# Side-chain replacements in a minibinder against Ribonuclease H

The target was Ribonuclease H.

Target sequence: MSGALSEAGAGPRPVVIHTDGACSGNPGPGGWGAILKFGDTEKELKGGEAHTTNNRMELLAAISALEALTRPCTVDLYTDSQYVKNGIGSWIHNWKRNGWKTADKKPVKNVDLWQRLDAALKSHQVRWHWVKGHAGHDENERADQLARDGLTENRMKSRIG

Starting binder sequence: MSFEAKVEFYERFDEASLQLADYMLRKGIVSEEEYMDLFEIIERAQSATKRMLRRRRRRLRRQ

In silico complex, binder last:
């Protein structure tokens, strides 16, 4: 009982993270964005890849934000990705039990990023917040813009190769 | 249809699509692999709708 009370109300000040992914095809050029807030301090992250998918960018946004934390944190992480929601809330439990394989013994799709996310989660206490992507929340729109900027900055790589 | 009504329609459509896919898996109509393929198709549609609504909201905010 004492552990539950500690987590429920007395925990450390959280880092608030907002993430989003974007992709101009599936596959195609993609970008990701994240905003990390701690008190009055904000940090913006972005990146992208010339040949990727929206689901990979949504995962990478969360991964990159968590990996940017240099110490164990309590994190409130906001995402509008149903793929991340279902993975974290349901699928990951079975995947970890069965060695990251489907029932047919094939590797789980995007296993590289799922394993990376799982590793990043072990370092922090993450509370997931599943938001609707059309809600118009200012931080959600900022993360979307960062993702689109990352996409634009990395789109030229597909021309080269 | 107002922008708000359009938003609600796509939210309900997204929820129904995922519920149908979950039902098909639970009842054995689709394999786990087929379910993941369906989920990806649904997510691609949701991603396109999300982008459309965000573009529309940005336009409305400028006015």
């Amino acid at each position: 009982m004492s552990g539950a009370l500690s987590e429920a109300g007395a925990g450390p000040r959280p880092v608030v993270i907002h993430t989003d992914g974007a992709c101009s095809g599936n596959p195609g050029p993609g970008g990701w964005g994240a905003i990390l807030k701690f008190g009055d301090t904000e940090k913006e992250l972005k990146g992208g890849e010339a040949h990727t998918t929206n689901n990979r960018m949504e995962l990478l946004a969360a991964i990159s934000a968590l990996e940017a934390l240099t110490r164990p944190c309590t994190v409130d992480l906001y995402t509008d990705s149903q793929y991340v929601k279902n993975g974290i809330g349901s699928w990951i439990h079975n995947w970890k039990r069965n060695g990251w394989k489907t029932a047919d013994k094939k590797p789980v799709k995007n296993v590289d990023l799922w394993q990376r996310l799982d590793a990043a989660l072990k370092s922090h206490q993450v509370r997931w917040h599943w938001v609707k992507g059309h809600a118009g929340h200012d931080e959600n729109e900022r993360a979307d813009q960062l993702a689109r900027d990352g996409l634009t900055e990395n789109r030229m790589k597909s021309r080269i190769g | 249809m107002s922008f708000e009504a359009k938003v609600e329609f796509y939210e309900r459509f997204d929820e129904a699509s995922l519920q149908l896919a979950d039902y098909m898996l639970r009842k054995g109509i689709v394999s786990e692999e087929e379910y993941m393929d369906l989920f990806e198709i649904i997510e691609r549609a949701q991603s396109a709708t999300k982008r459309m609504l965000r573009r529309r909201r940005r336009r409305l905010r400028r006015q």

All structures here were computed rather than measured, so every effect on binding is a prediction.

## The start of helix 2

The first step, Glu33Ser near the start of the binder's second helix, increased predicted affinity. Glu33 had placed a negative charge close to the target's Asp104. Serine instead hydrogen-bonded to Asp104 through both side chain and backbone, and rested against target Lys106. Nearby, binder Ser31 also engaged Asp104, and binder Glu32 gained a hydrogen bond to target Trp95. Exchanging repulsion for hydrogen bonds probably explained the gain, and this variant became the working design.

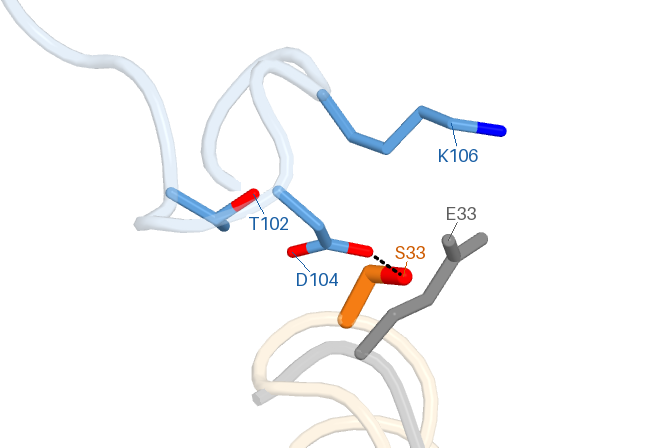
Glu33Ser, with the old side chain in gray, the new one in orange, and target Thr102, Asp104 and Lys106 in blue. Only one of the repeated predictions is pictured each time, with dashes for its possible hydrogen bonds; the discussion ignores those that don't recur across predictions.

With Tyr35Gln, two residues along, predicted affinity decreased sharply. The tyrosine ring had lain against target Trp91, whereas glutamine found no lasting partner. Binder Met36 also lost Trp91, and binder Phe39 lost target Gln82. A flexible amide apparently could not stand in for a broad aromatic surface, and Tyr35 stayed.

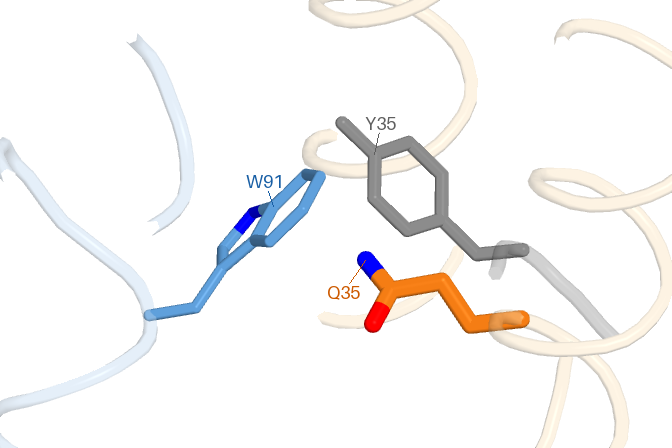
Tyr35Gln beside target Trp91.

Ser33Val caused a large decrease in predicted affinity. Serine had hydrogen-bonded to target Asp104, but the valine variant could not be placed reliably on the target, so its contacts were unknown. Valine has no hydroxyl to offer a carboxylate, which was one possible cause. The working design kept serine.

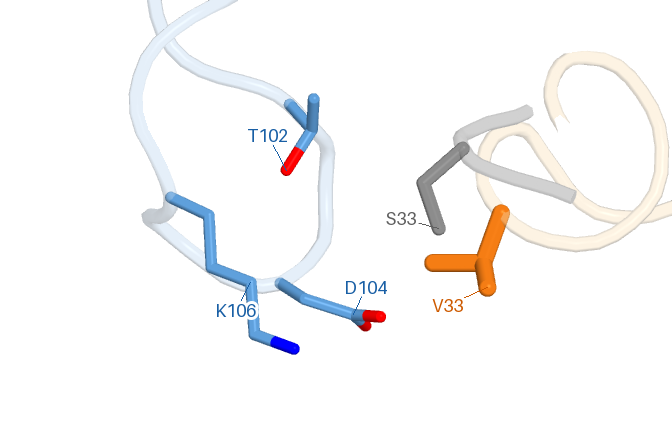
Ser33Val with target Thr102, Asp104 and Lys106.

## The middle and far end of helix 2

Predicted affinity increased with Arg44Tyr, midway along the helix. Arginine had leaned on Asn26 in a target loop. Tyrosine covered both Asn26 and Gly25 and hydrogen-bonded to the Gly25 backbone, while binder Glu11 gained a salt bridge to target Lys132. Glycine leaves its backbone exposed, and a flat ring may have fitted that surface better. Tyr44 was carried forward.

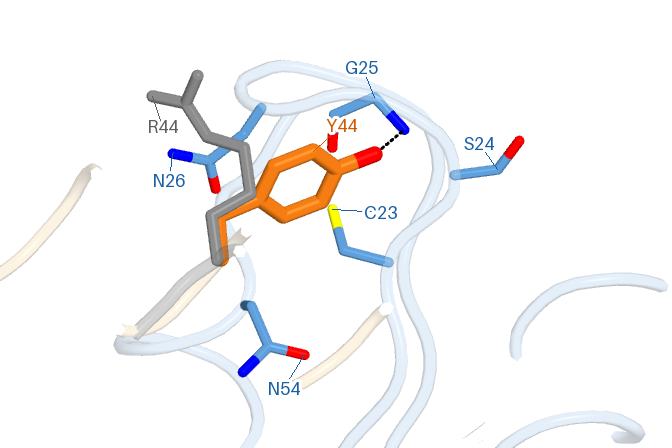
Arg44Tyr with target Cys23, Ser24, Gly25, Asn26 and Asn54.

The next step, Leu53Lys farther along the helix, decreased predicted affinity. Leucine had sat against target His134, while lysine only grazed it and Gly133. Binder Glu11 also lost its salt bridge to target Lys132 and its packing against Lys132 and His134. Another positive charge among the binder's Lys50, Arg54 and Arg57 may have unsettled this region. The replacement was dropped.

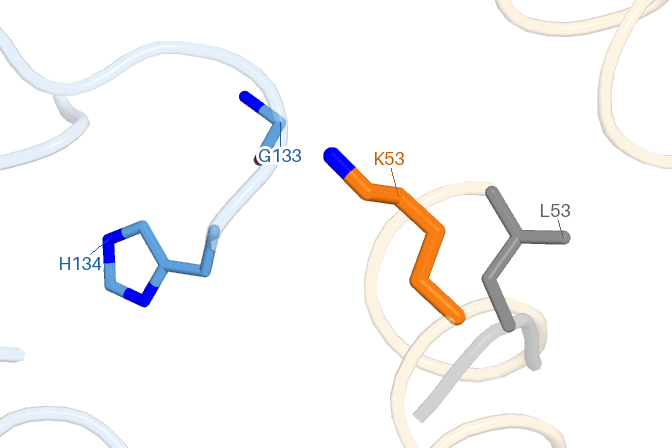
Leu53Lys near target Gly133 and His134.

Leu53Ser, at the same position, left predicted affinity about the same. Serine also had little contact with target His134, and the bridge from binder Glu11 to target Lys132 again disappeared. This time, however, binder Glu15 paired with Lys132 and binder Gln46 hydrogen-bonded to target Gln82. Leucine's packing thus seemed dispensable, suggesting that lysine's charge or length had been the difficulty. Leu53 remained.

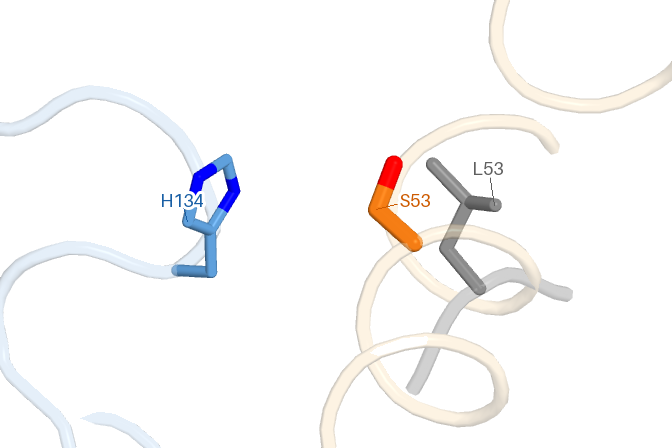
Leu53Ser beside target His134.

Lys50His, one turn earlier, made little difference to predicted affinity. Lysine had formed salt bridges with the target's acidic cluster of Asp20, Glu58 and Asp80. Histidine gave these up and lay against target Gly133 and His134, while binder Tyr44 added contacts with target Cys23 and Asn54. The new packing may have compensated, or the bridges may have been worth little once the cost of shedding water was paid. Lys50 was retained.

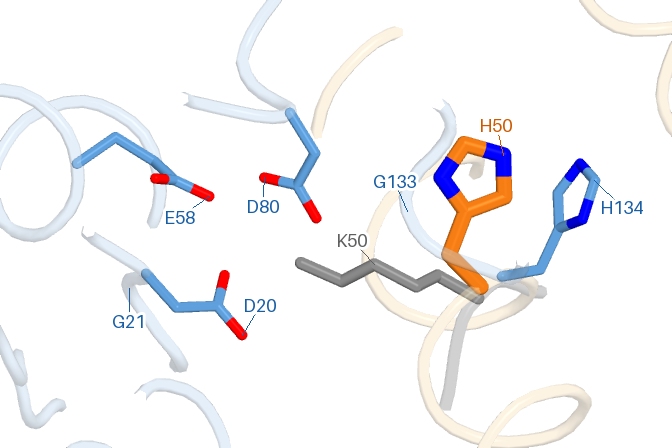
Lys50His among target Asp20, Glu58, Asp80, Gly133 and His134.

## Around the connecting loop and along helix 2

One step combined Ser31Gln, in the loop between the binder's helices, with Arg51Thr in helix 2, and predicted affinity was essentially unchanged. Glutamine stayed against target Asp104 but lost serine's hydrogen bond. Position 51 was peripheral in both forms: arginine skimmed target Cys23 and Asn54, and threonine skimmed target Arg148. Binder Ser47 gained a hydrogen bond to Asn54. The two effects could not be separated, and neither replacement was kept.

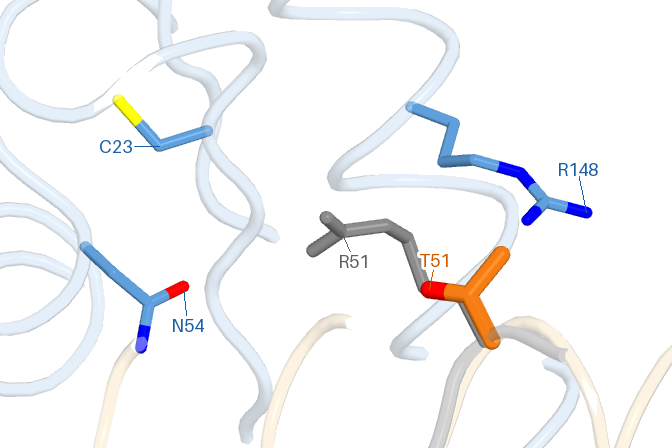
Arg51Thr with target Cys23, Asn54 and Arg148.

Predicted affinity held steady with Met36Leu, early in helix 2. Both side chains nestled against target Trp91 and Trp95, suggesting that this aromatic patch accepted either hydrophobic shape. Polar contacts elsewhere were rearranged without evident net benefit, and the working design kept Met36.

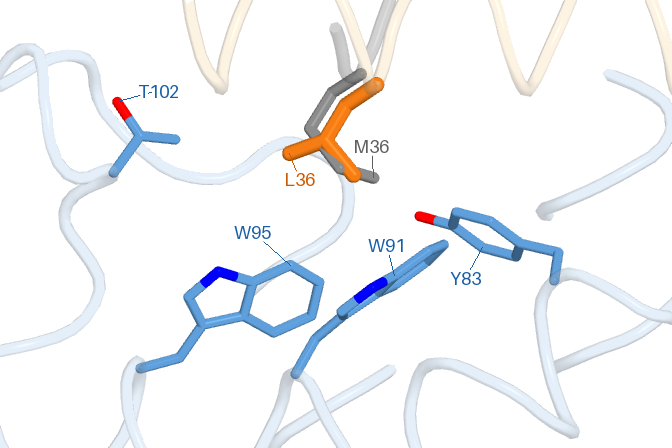
Met36Leu with target Tyr83, Trp91, Trp95 and Thr102.

Ser31Lys, in the connecting loop, had no appreciable effect on predicted affinity. Like glutamine, lysine touched target Asp104 without preserving the hydrogen bond, so that bond seemed inessential. No salt bridge appeared either: opposite charges can be neighbors without pairing. Ser31 stayed.

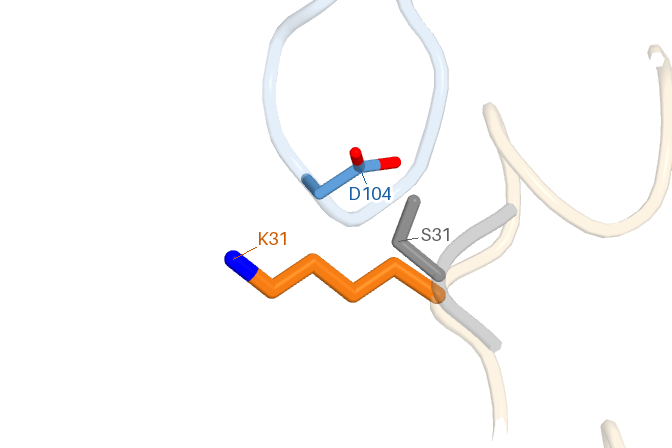
Ser31Lys beside target Asp104.

Glu32Arg and Glu43Asp, made together at the start and middle of helix 2, decreased predicted affinity greatly. Glu32 had touched target Thr102 and hydrogen-bonded to Trp95 and the Ala103 backbone. Arginine merely brushed target Asn94, and binder Ser31 lost its hold on target Asp104. Asp43 preserved glutamate's contacts with target Gln82 and added hydrogen bonds to Ser81 and the Tyr83 backbone. The losses clustered around position 32, but the pairing prevented assigning blame. Both replacements were discarded.

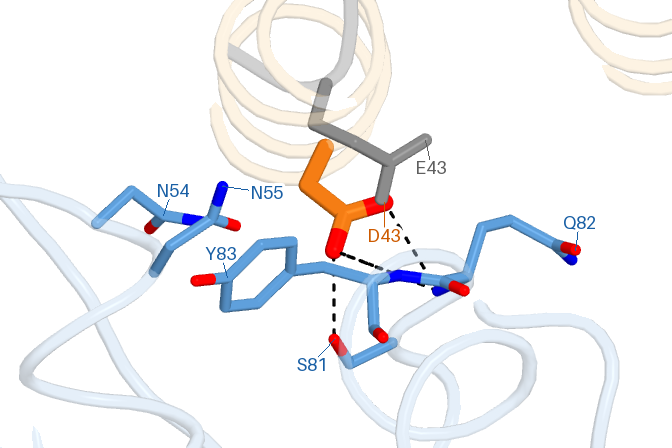
Glu43Asp with target Asn54, Asn55, Ser81, Gln82 and Tyr83.

When Glu32Lys was made alone, predicted affinity decreased steeply. Lysine lost glutamate's contacts with target Trp95, Thr102 and Ala103 and formed no stable ones of its own. Binder Ser31 and Ser33 also lost hydrogen bonds to target Asp104. A carboxylate can accept hydrogen bonds from indole and backbone NH groups, which neither lysine nor arginine side chains can do, plausibly accounting for both results. Glu32 remained.

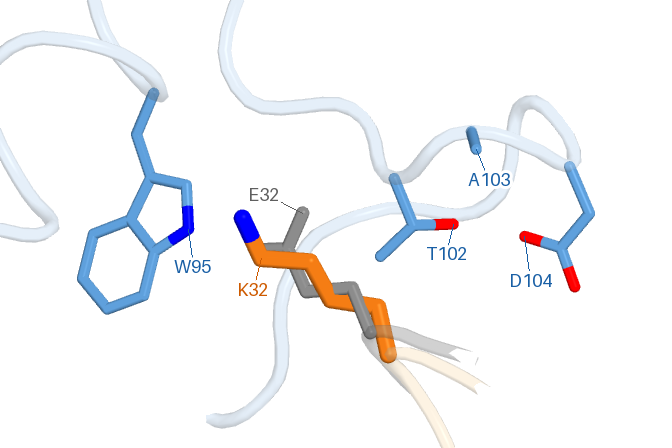
Glu32Lys with target Trp95, Thr102, Ala103 and Asp104.

## The center of the interface

Glu43Ser increased predicted affinity. Glutamate had lain against target Gln82 and hydrogen-bonded to its backbone, whereas serine made only glancing contact with target Asn55 and Tyr83. Meanwhile, binder Glu40 exchanged a salt bridge to target Lys109 for a hydrogen bond to Asn55. These contacts did not clearly explain the gain, although removing a long, charged group from a confined site may have helped. Ser43 joined the working design.

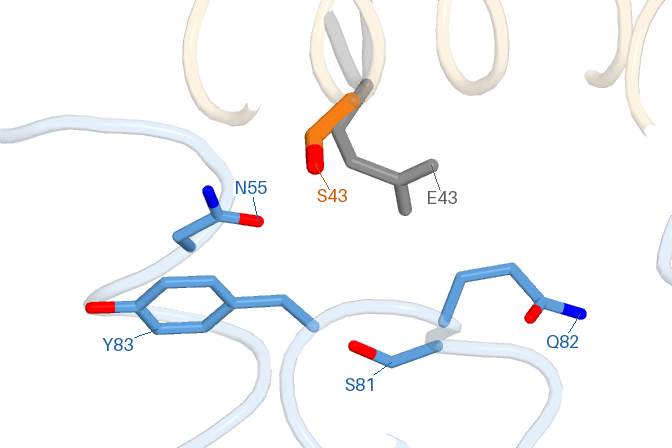
Glu43Ser among target Asn55, Ser81, Gln82 and Tyr83.

Phe39Ser, one helical turn back, brought a large decrease in predicted affinity. The phenyl ring had fitted among target Gln82, Tyr83, Asn86 and Trp91, while serine scarcely reached Asn55 and Trp91. Binder Ser31 and Ser33 also lost contacts with target Asp104. Removing the ring probably left a gap and loosened the adjoining interface, and Phe39 was kept.

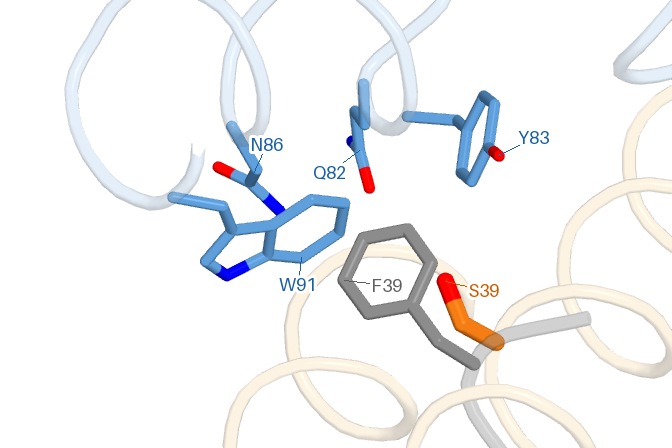
Phe39Ser with target Gln82, Tyr83, Asn86 and Trp91.

After Tyr44Phe, predicted affinity stayed about level. Phenylalanine still covered target Gly25 and Asn26 but could not hydrogen-bond to the Gly25 backbone. Since only the hydroxyl was removed, the comparison suggested that the ring supplied most of tyrosine's advantage over arginine. Tyr44 stayed in place.

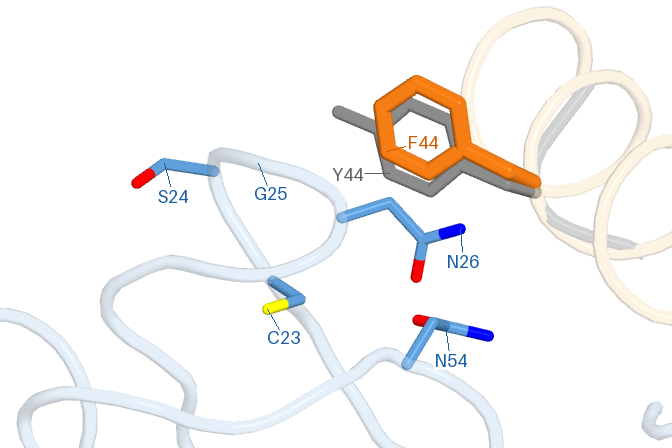
Tyr44Phe with target Cys23, Ser24, Gly25, Asn26 and Asn54.

Ser43Thr left predicted affinity much as it was. Threonine hydrogen-bonded to target Asn55, which serine had only lightly touched in this comparison. Either small hydroxyl-bearing residue appeared to suit the site, and the working design retained serine.

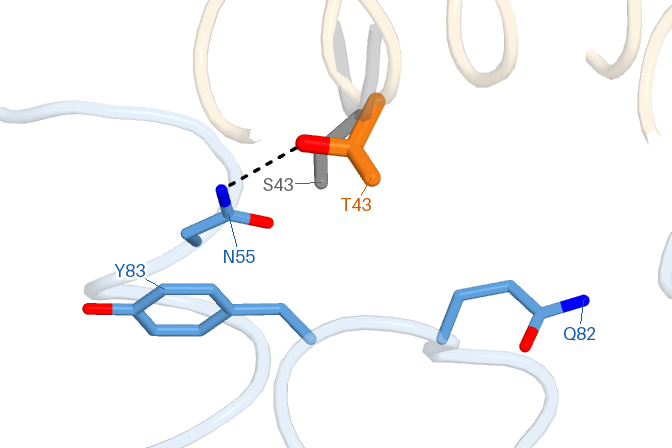
Ser43Thr near target Asn55, Gln82 and Tyr83.

## Around the target's His134 loop

Tyr10Lys in helix 1 was paired with Arg56Glu late in helix 2, and predicted affinity increased. Tyr10 had lacked a consistent target partner, whereas lysine reached His134. Position 56 made no sustained target contact in either form, and binder Arg54 gained a salt bridge to target Glu141. The new contacts may have helped, as may reduced repulsion within the binder's arginine-rich end, but neither replacement was tested alone. Both were carried forward.

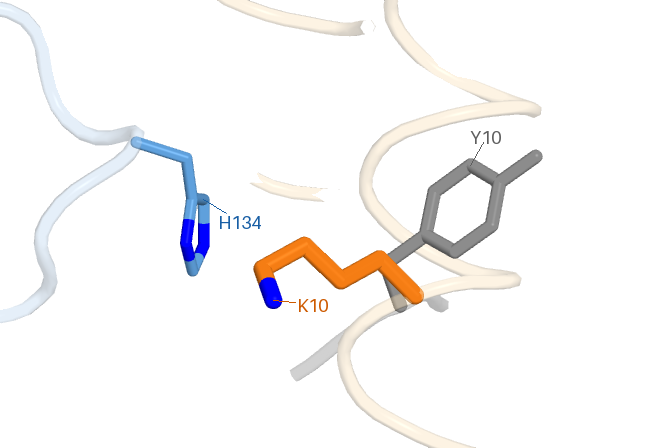
Tyr10Lys beside target His134.

With Arg54Lys, late in helix 2, predicted affinity hardly moved. Arginine had formed salt bridges with target Asp20, Asp80, Glu141 and Asp144. Lysine kept only the bridge to Glu141, yet preserved the packing against Glu141 and Asp144 and the hydrogen bonds to target Asn140 and the Gly133 backbone. A long, positive side chain seemed sufficient here. Arg54 was retained.

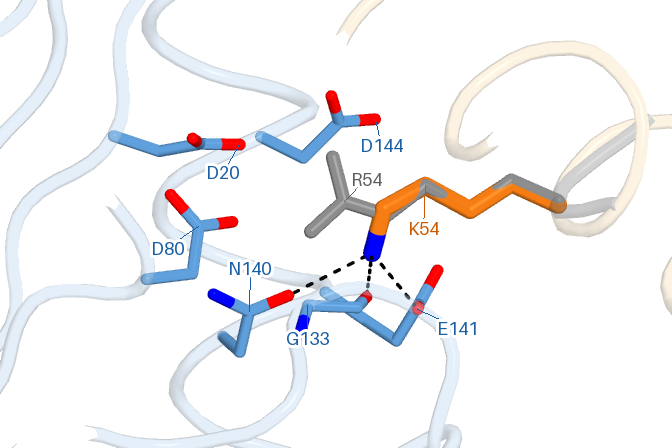
Arg54Lys among target Asp20, Asp80, Gly133, Asn140, Glu141 and Asp144.

## The interface as a whole

The best design overall carried Tyr10Lys, Glu33Ser, Glu43Ser, Arg44Tyr and Arg56Glu. Its predicted affinity was far higher than that of the starting binder, and its interface was modeled with confidence.

Final binder sequence: MSFEAKVEFKERFDEASLQLADYMLRKGIVSESEYMDLFEIISYAQSATKRMLRRERRRLRRQ

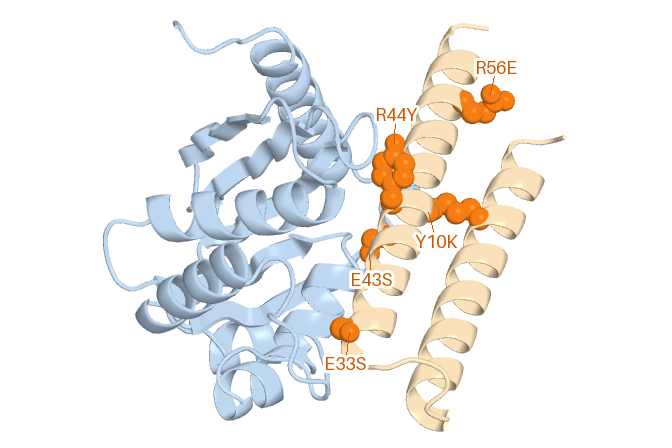
The final complex, with the target in pale blue, the binder in pale orange, and side chains that differ from the start as orange spheres.

The predictions favored a binder anchored by the first half of helix 2. Aromatic rings at positions 35 and 39 met the surface around target Trp91, supported by methionine or leucine at 36. Glutamate at 32 suited target Trp95 and the Ala103 backbone, while serine at 33 suited Asp104. Farther along, the preference was for serine or threonine at 43 and an aromatic ring at 44, over target Gly25 and Asn26. Binder Lys10 and Glu56 were favored as a pair.

Binder Lys50 and Arg54 complemented the target's acidic cluster, although histidine at 50 or lysine at 54 served about equally well. The predictions argued against polar, nonaromatic replacements for the rings at 35 and 39, a positive charge at 32, valine or glutamate at 33, and lysine at 53.